Nanobody replacements against 3-oxoadipate CoA-transferase subunit A

The target was subunit A of a bacterial 3-oxoadipate CoA-transferase. The site centred on a strand with backbone groups available for hydrogen bonding, flanked by helices and loops bearing both nonpolar and charged side chains.

Target sequence: MKDKTCANVEEALRGVESGAVIFVGGFGGSGIPARLLAGLLAKRDVNDLTLINNNAGAGETSFLALVACGRVSRIVCSYPRMPGNDVIRQRVQAGSLAVEVMPQGTLVERIRAGGAGMGPFYSPTGYGTPLAEGRETRVFGGRGYVLEQPLRADFAFIRAHRADPLGNLVYRRAQRNFGPVMCMAARSTIVEVDEIVPSGALDPDTIVTPSLFVHRLLGNPQ

Starting nanobody (VHH) sequence: QVQLQESGGGLVQPGGSLRLSCAASGRIESNDQYSWFRQAPGKEREFVAVALSGGIFKFYADSVQGRFTVSRDDAKNTVYLQMNSLKPEDTAVYYCAIIKISPSSSRATYWGQGTQVTVSA

Predicted complex (target, then binder):
């Protein structure tokens, strides 16, 4: 059993390179892995990033800075917040940022399918709307469906409440959100945790993400 | 892999209307991002309009808000810019741009060659 604890954010982010597709945990303003994002920002030679987050970063400072400096080429989300001075809107208007928007349920199910190793699947969401135009559709039992592709990432950046050194995760309240499905659908999952506890100290009944899906842990500096 | 050709430009009087077309040689997918830019002589290229997610979200430069409309016809594989209430300051070469959203780690932006719009009294 391997201790997955990283000494610092630089070690946690080793191998995150330009062109990476990254799941970013969080829902609304909750559960965003700010320390991993700040570390990514500090890797100045890493660009052409795809960031996948339900709320397009929800205004998190390092997420926005990555976008503002032109290092993010693509965002995938279900709610692209676009206020008047929104950095994301500005980069889109400059012609340098692609934003892909889909219904939240579609985003979750594409990630879940990716984590389950599934191929394409049919979903009723978006059938008969502009979202289905130019897409493959099919009728089953009198109900219309749209063909969706699974969504996978090179990395998942996740925030959790507690972990043991093996990478078993406990989430706190709304931190949980997209975390579990993103952990399963990423090639490498990197987790920043509020607290790392000794092996055996976690209540097994509270573990939501088993260690199998976690590759690196970044503890909170004490 | 995608070639873009704009058309529909020309000379028009102030207050007039034009519709620009941007025909694509390759398939425009429902999630692809399409936009219009313009460049007046001696000025930097400036943003005009963008459509995300097949046109579900549309944004315009303040100078054209309420006068211009970006749209797409999927069957014709063509992007449009409807320009109403044209003003002399709208005089420019107009460029279509399409960003292909790919599942791979890269994306590609394609630009048209431009079409001249001249608005003169």
């Amino acid at each position: 059993m391997k201790d997955k604890t990283c000494a610092n954010v630089e070690e946690a982010l080793r191998g995150v390179e330009s062109g990476a597709v990254i799941f970013v945990g969080g829902f609304g303003g909750s559960g965003i892995p700010a320390r991993l994002l700040a570390g990514l920002l500090a890797k100045r030679d890493v660009n052409d990033l795809t960031l996948i987050n339900n709320n397009a970063g929800a205004g998190e400072t390092s997420f926005l800075a990555l976008v503002a400096c032109g290092r993010v080429s693509r965002i995938v989300c279900s709610y692209p917040r676009m206020p008047g001075n929104d950095v994301i809107r500005q980069r889109v208007q400059a012609g340098s940022l692609a934003v892909e928007v889909m219904p939240q349920g579609t985003l979750v199910e594409r990630i879940r399918a990716g984590g389950a190793g599934m191929g394409p699947f049919y979903s009723p969401t978006g059938y008969g709307t502009p979202l289905a135009e130019g897409r493959e559709t099919r009728v089953f039992g009198g109900r219309g469906y749209v063909l969706e592709q699974p969504l996978r990432a090179d990395f998942a950046f996740i925030r959790a409440h507690r972990a043991d050194p093996l990478g078993n995760l406990v989430y706190r309240r709304a931190q949980r959100n997209f975390g579990p499905v993103m952990c399963m659908a990423a090639r490498s999952t990197i987790v920043e945790v509020d607290e790392i506890v000794p092996s055996g100290a976690l209540d097994p009944d509270t573990i939501v993400t088993p260690s199998l899906f976690v590759h690196r842990l970044l503890g909170n500096p004490q | 892999q995608v070639q873009l050709q704009e058309s529909g430009g020309g000379l028009v009087q102030p207050g007039g209307s034009l519709r620009l077309s941007c025909a694509a040689s390759g398939r425009i997918e429902s999630n692809d991002q399409y936009s219009w830019f313009r460049q007046a002589p001696g000025k930097e290229r400036e943003f005009v309009a963008v459509a995300l997610s097949g046109g579900i979200f549309k944004f315009y430069a303040d100078s054209v808000q309420g006068r211009f409309t970006v749209s797409r016809d999927d069957a014709k594989n063509t992007v449009y810019l409807q320009m109403n209430s044209l003003k002399p300051e709208d005089t420019a070469v107009y460029y279509c741009a399409i960003i292909k959203i790919s599942p791979s780690s890269s994306r590609a932006t394609y630009w048209g060659q431009g079409t001249q719009v001249t608005v003169s009294a």

All structures and outcomes here were model predictions, and experiments might show something different. Residues were numbered sequentially along each chain, without an antibody numbering scheme.

In the starting design, which served as the first lead, binder Gln33 and Ser53 hydrogen-bonded to the target backbone between Leu97 and Val101. Binder Phe37, Phe47 and Val50 lay against the target helix at Val92 to Ala94, while CDR3 reached target Ser73 and Arg74. Each mutant was made from the current lead and compared with it.

For the mutant combining Ser53Leu and Arg107Asp, the interface was predicted to bind worse. In the lead, CDR2 Ser53 had hydrogen-bonded to the backbone of target Val101, and CDR3 Arg107 had rested on target Ser73 and bonded to the backbone of target Ser96. The mutant could not be placed reliably. Neither new side chain could donate a hydrogen bond, which may have mattered, but their effects could not be separated. Both were dropped.

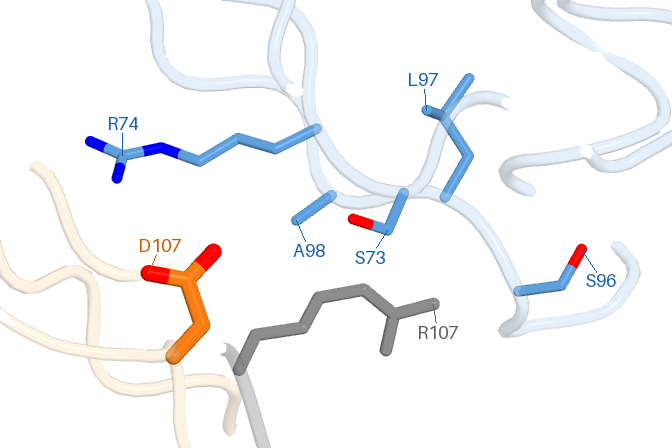
Arg107Asp, with the old side chain in gray, the new one in orange and target residues, including Ser73, Arg74 and Ser96, in blue. In every panel, a dashed line is a polar contact in that particular model; the text goes by what most predictions agree on, which may be fewer bonds.

Predicted affinity for the Arg107Asn mutant stayed about the same. The shorter, neutral asparagine gave up the arginine's contacts and hydrogen-bonded to the backbone of target Ser73, apparently an even exchange. The starting design remained the current lead.

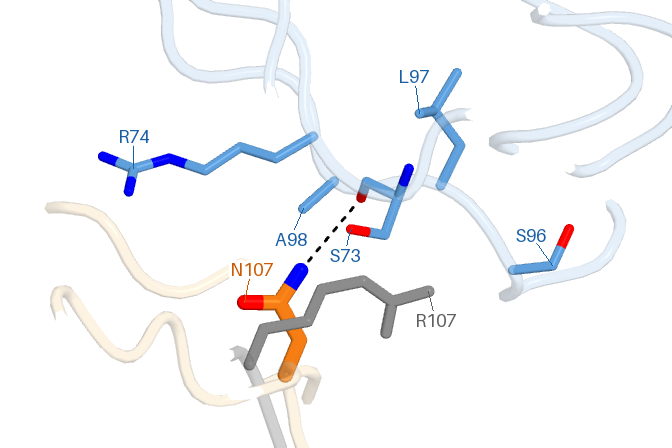
Arg107Asn beside target Ser73, Arg74 and Ser96.

In the model, Ser106Pro appeared to leave the nanobody better at binding the target. This CDR3 serine had only grazed target Asp48, and the proline made no consistent contact. Elsewhere, binder Arg107 gained packing and a backbone hydrogen bond at target Gly19, and binder Gln33 took over from binder Ile101 against target Ala98. Proline restricts the backbone, so it may have helped by shaping the loop. The replacement was kept.

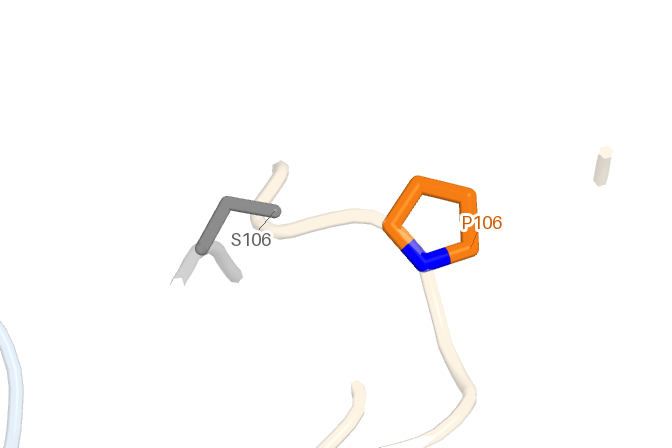
Ser106Pro, with the old binder laid onto the new pose and no target residue near enough to draw.

Swapping in Ser53Trp was predicted to make the nanobody a weaker binder. The tryptophan spread over target Val101, Met102, Pro103 and Leu131 but lost the serine's hydrogen bond to the target backbone. Binder Glu29 gained a salt bridge with target Arg135, while binder Gln33 and Phe37 came away from target Ala98 and Ala94, respectively. The added surface probably failed to repay the lost bond and the shift in fit. Ser53 stayed.

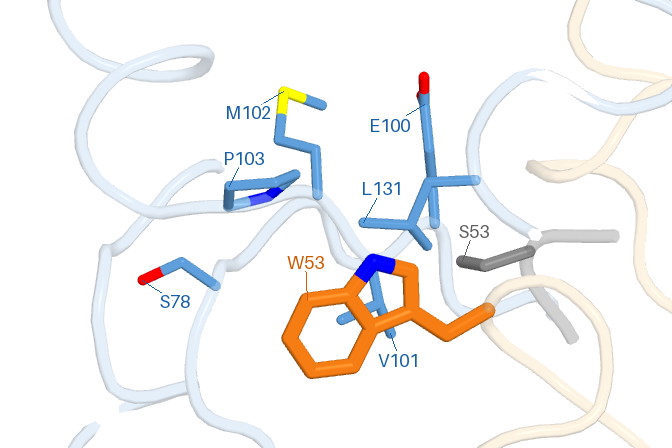
Ser53Trp with target Val101, Met102, Pro103 and Leu131.

For the Gln33Leu mutant, the modelled interface bound far worse. The CDR1 glutamine had hydrogen-bonded to the backbone of target Leu97 and Val99 while lying against target Ala98. No dependable pose emerged with leucine. Although similar in size, it lacked the amide and would presumably have left those backbone groups without a partner. The replacement was discarded.

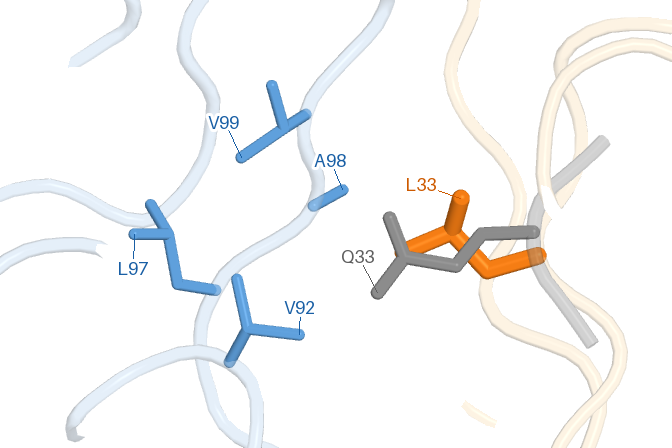
Gln33Leu laid onto the earlier design's pose, with target Val92, Leu97, Ala98 and Val99.

Predicted affinity for the Leu52Phe mutant fell sharply. The CDR2 leucine had sat against target Val99, and the mutant's position on the target was uncertain. A larger, rigid ring may have been too much for the space beside the strand, though there were no reliable new contacts to confirm this. The current lead was unchanged.

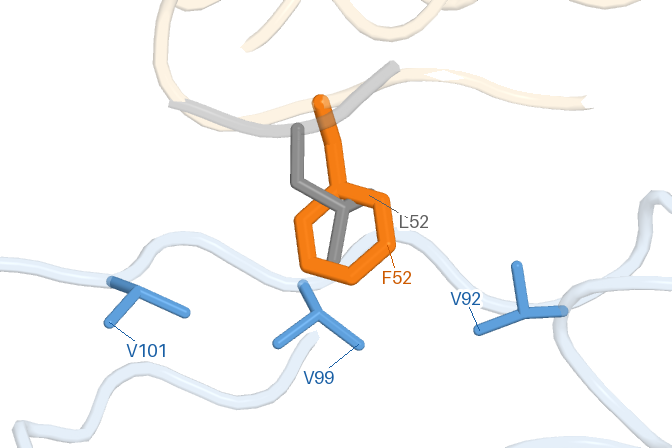
Leu52Phe with target Val92, Val99 and Val101.

Leu52Ile appeared, in the model, to improve binding. Isoleucine met target Val99 just as leucine had. Binder Ile101 regained its contact with target Ala98, and binder Arg107 stopped resting on target Gly19. Taken with the phenylalanine result, this suggested a preference for an aliphatic side chain of about this volume, with branching nearer the backbone fitting better. Ile52 joined Pro106 in the current lead.

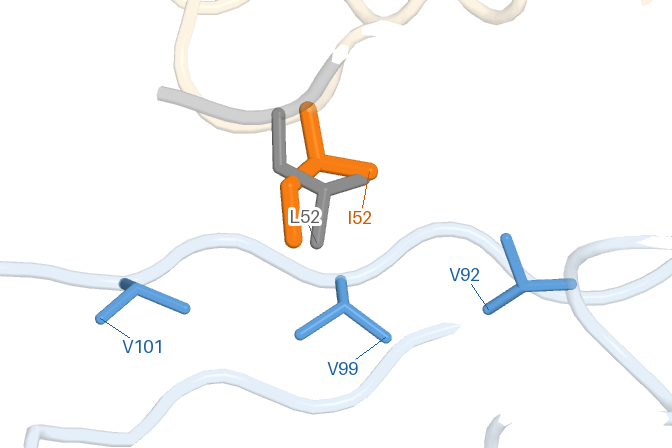
Leu52Ile with target Val92, Val99 and Val101.

Swapping Arg107Asn into this lead gave a weaker predicted binder. Here the arginine had both lain against target Ser73 and hydrogen-bonded to it, whereas asparagine offered only a bond to its backbone. Binder Ser30 picked up a contact with target Arg135. The contacts did not clearly explain why a previously neutral replacement now carried a cost, and it was not adopted.

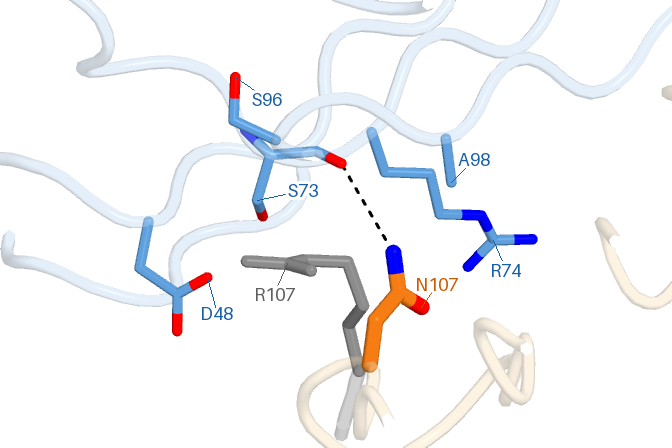
Arg107Asn with target Asp48, Ser73, Arg74 and Ser96.

For the mutant combining Asn31Arg and Pro103Asp, the interface was computed to bind better. In CDR1, the hydrogen bond from Asn31 to target Glu100 became a salt bridge with added packing. In CDR3, Pro103 had only brushed target Arg74 and Leu151, whereas aspartate formed salt bridges with target Arg74 and Arg110 and lay against Leu151. Binder Ser30, Phe59 and Arg72 also gained contacts with target Leu131, Arg89 and Glu133, respectively.

Each new side chain sat near like charge as well: binder Arg31 near target Arg74 and Arg110, and binder Asp103 near target Glu100. The opposite charges may have suited this mixed patch as a pair, and neither could be credited alone. Both were carried forward.

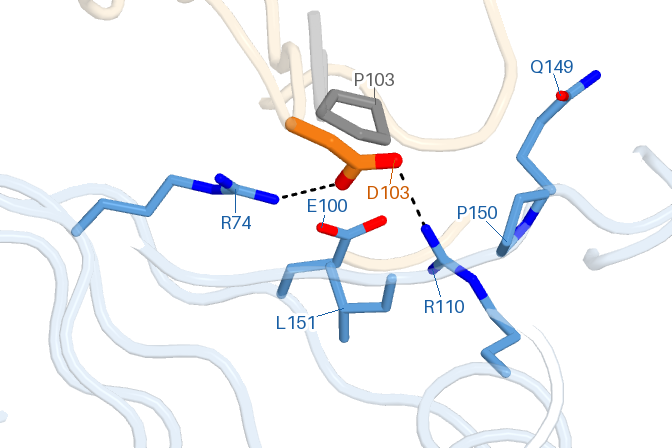
Pro103Asp among target Arg74, Glu100, Arg110 and Leu151.

Predicted affinity for the Asp103Tyr mutant dropped steeply. Tyrosine kept the contact with target Leu151 but lost the salt bridges to target Arg74 and Arg110. Binder Arg31 now paired with target Glu148 and came near the like charge of target Arg135, and binder Arg107 lost its bond to the backbone of target Ser96. The negative charge seemed important in this setting, although the ring's bulk may also have hurt. Asp103 was retained.

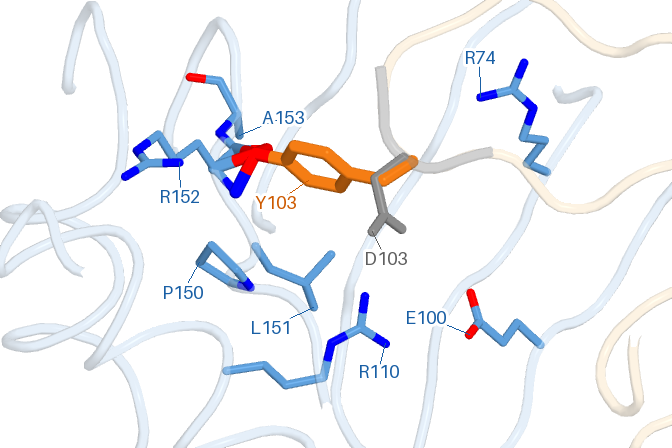
Asp103Tyr among target Arg74, Glu100, Arg110 and Leu151.

Tried on the lead carrying Arg31 and Asp103, Arg107Asn appeared in the model to leave the nanobody better at binding. Arginine had touched target Ser73 and Ser96 and bonded to the backbone of each. Asparagine kept the Ser73 bond and settled against target Arg74. Binder Phe37 gained contact with target Gln93, while binder Phe59 and Asp103 lost theirs with target Arg89 and Leu151, respectively. The same replacement had now been neutral, harmful and helpful, so its value evidently depended on the rest of the binder, perhaps through the position of CDR3. This time it was kept.

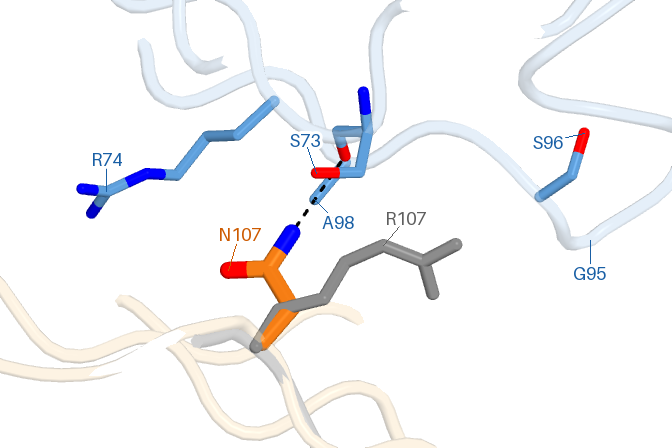
Arg107Asn with target Ser73, Arg74, Gly95 and Ser96.

Swapping in Phe57Leu yielded a stronger predicted binder. The CDR2 phenylalanine had rested on target Pro80 and Val101, while leucine only skimmed these and target Met82. Nearby, however, binder Phe59 gained packing against target Met82 and Arg89. The smaller side chain may have let its neighbour settle onto the target. This mutant became the current lead.

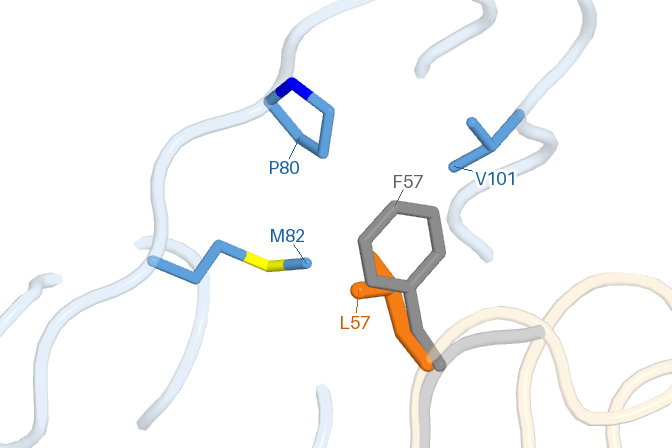
Phe57Leu with target Pro80, Met82 and Val101.

For the mutant combining Ser53Leu and Phe59Pro, the interface was predicted to bind far worse. Binder Leu53 touched target Val101 and Leu131 but lacked the serine's backbone bond, and proline lost the ring's contacts with target Met82 and Arg89. Binder Ser30 also lost its bond to target Leu131, although binder Asp103 regained a salt bridge with target Arg74. Either replacement, or both, could have caused the decline, and neither was kept.

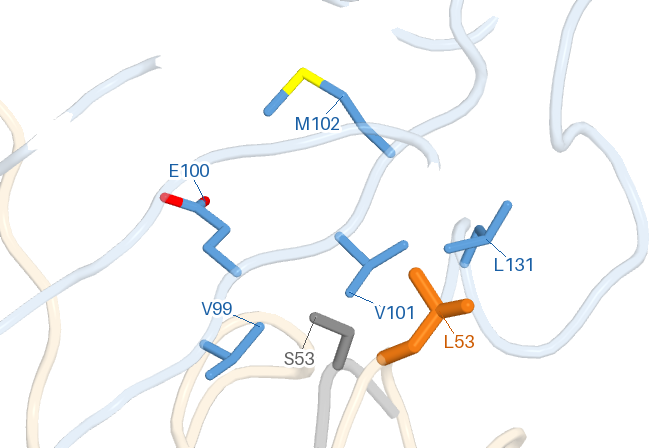
Ser53Leu with target Val99, Val101, Met102 and Leu131.

Predicted affinity for the Ile56Val mutant was essentially unchanged. Both side chains at this CDR2 position lay against target Leu131, suggesting that the extra carbon of isoleucine added little. The current lead kept Ile56.

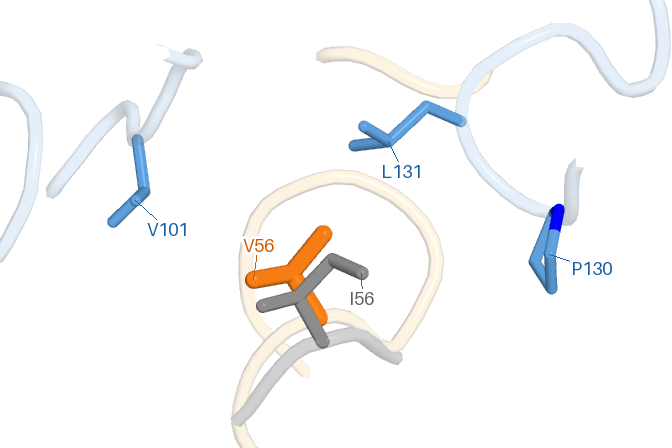
Ile56Val with target Val101, Pro130 and Leu131.

In the model, Ser105Glu appeared to leave binding no better or worse. Like serine, glutamate made only glancing contact with target Arg74 from this CDR3 position. It formed no salt bridge, so the nearby positive charge apparently offered little benefit. The replacement was not adopted.

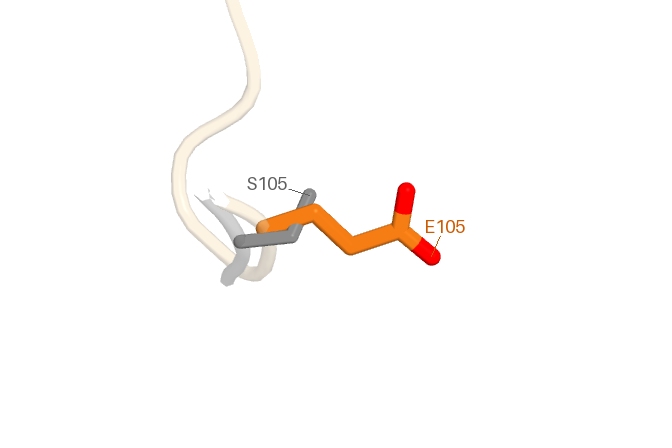
Ser105Glu, with no target residue near enough to draw.

The best design overall carried Asn31Arg, Leu52Ile, Phe57Leu, Pro103Asp, Ser106Pro and Arg107Asn. It was predicted to bind far better than the starting design, and its interface was modelled with confidence.

Final sequence: QVQLQESGGGLVQPGGSLRLSCAASGRIESRDQYSWFRQAPGKEREFVAVAISGGILKFYADSVQGRFTVSRDDAKNTVYLQMNSLKPEDTAVYYCAIIKISDSSPNATYWGQGTQVTVSA

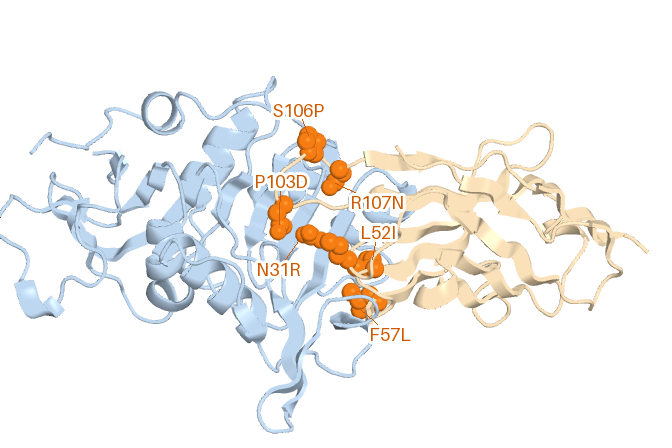
The whole final complex, with the target in pale blue, the binder in pale orange and side chains that differ from the start as orange spheres.

The predictions favored a binder that met the target backbone from Leu97 to Val101 with polar side chains: an amide at binder position 33 and a small hydroxyl at 53. Around these they favored well-fitted nonpolar groups, with binder Ile52 on target Val99, leucine over phenylalanine at binder 57, and either isoleucine or valine at binder 56. Binder Phe37, Phe47 and Val50 covered the target helix, and binder Phe59 lay on target Met82 and Arg89. The target's charged patch of Arg74, Glu100 and Arg110 was best matched by binder Arg31 and Asp103 together. In CDR3, proline was favored at 106, and asparagine at 107 only once that charged pair was present.

The changes to avoid in the binder, according to the predictions, were trading the hydrogen-bonding side chains at 33 or 53 for hydrophobic ones and placing an aromatic ring at 52 or 103. Proline at 59 and aspartate at 107 were suspect too, though each was tested only alongside Ser53Leu.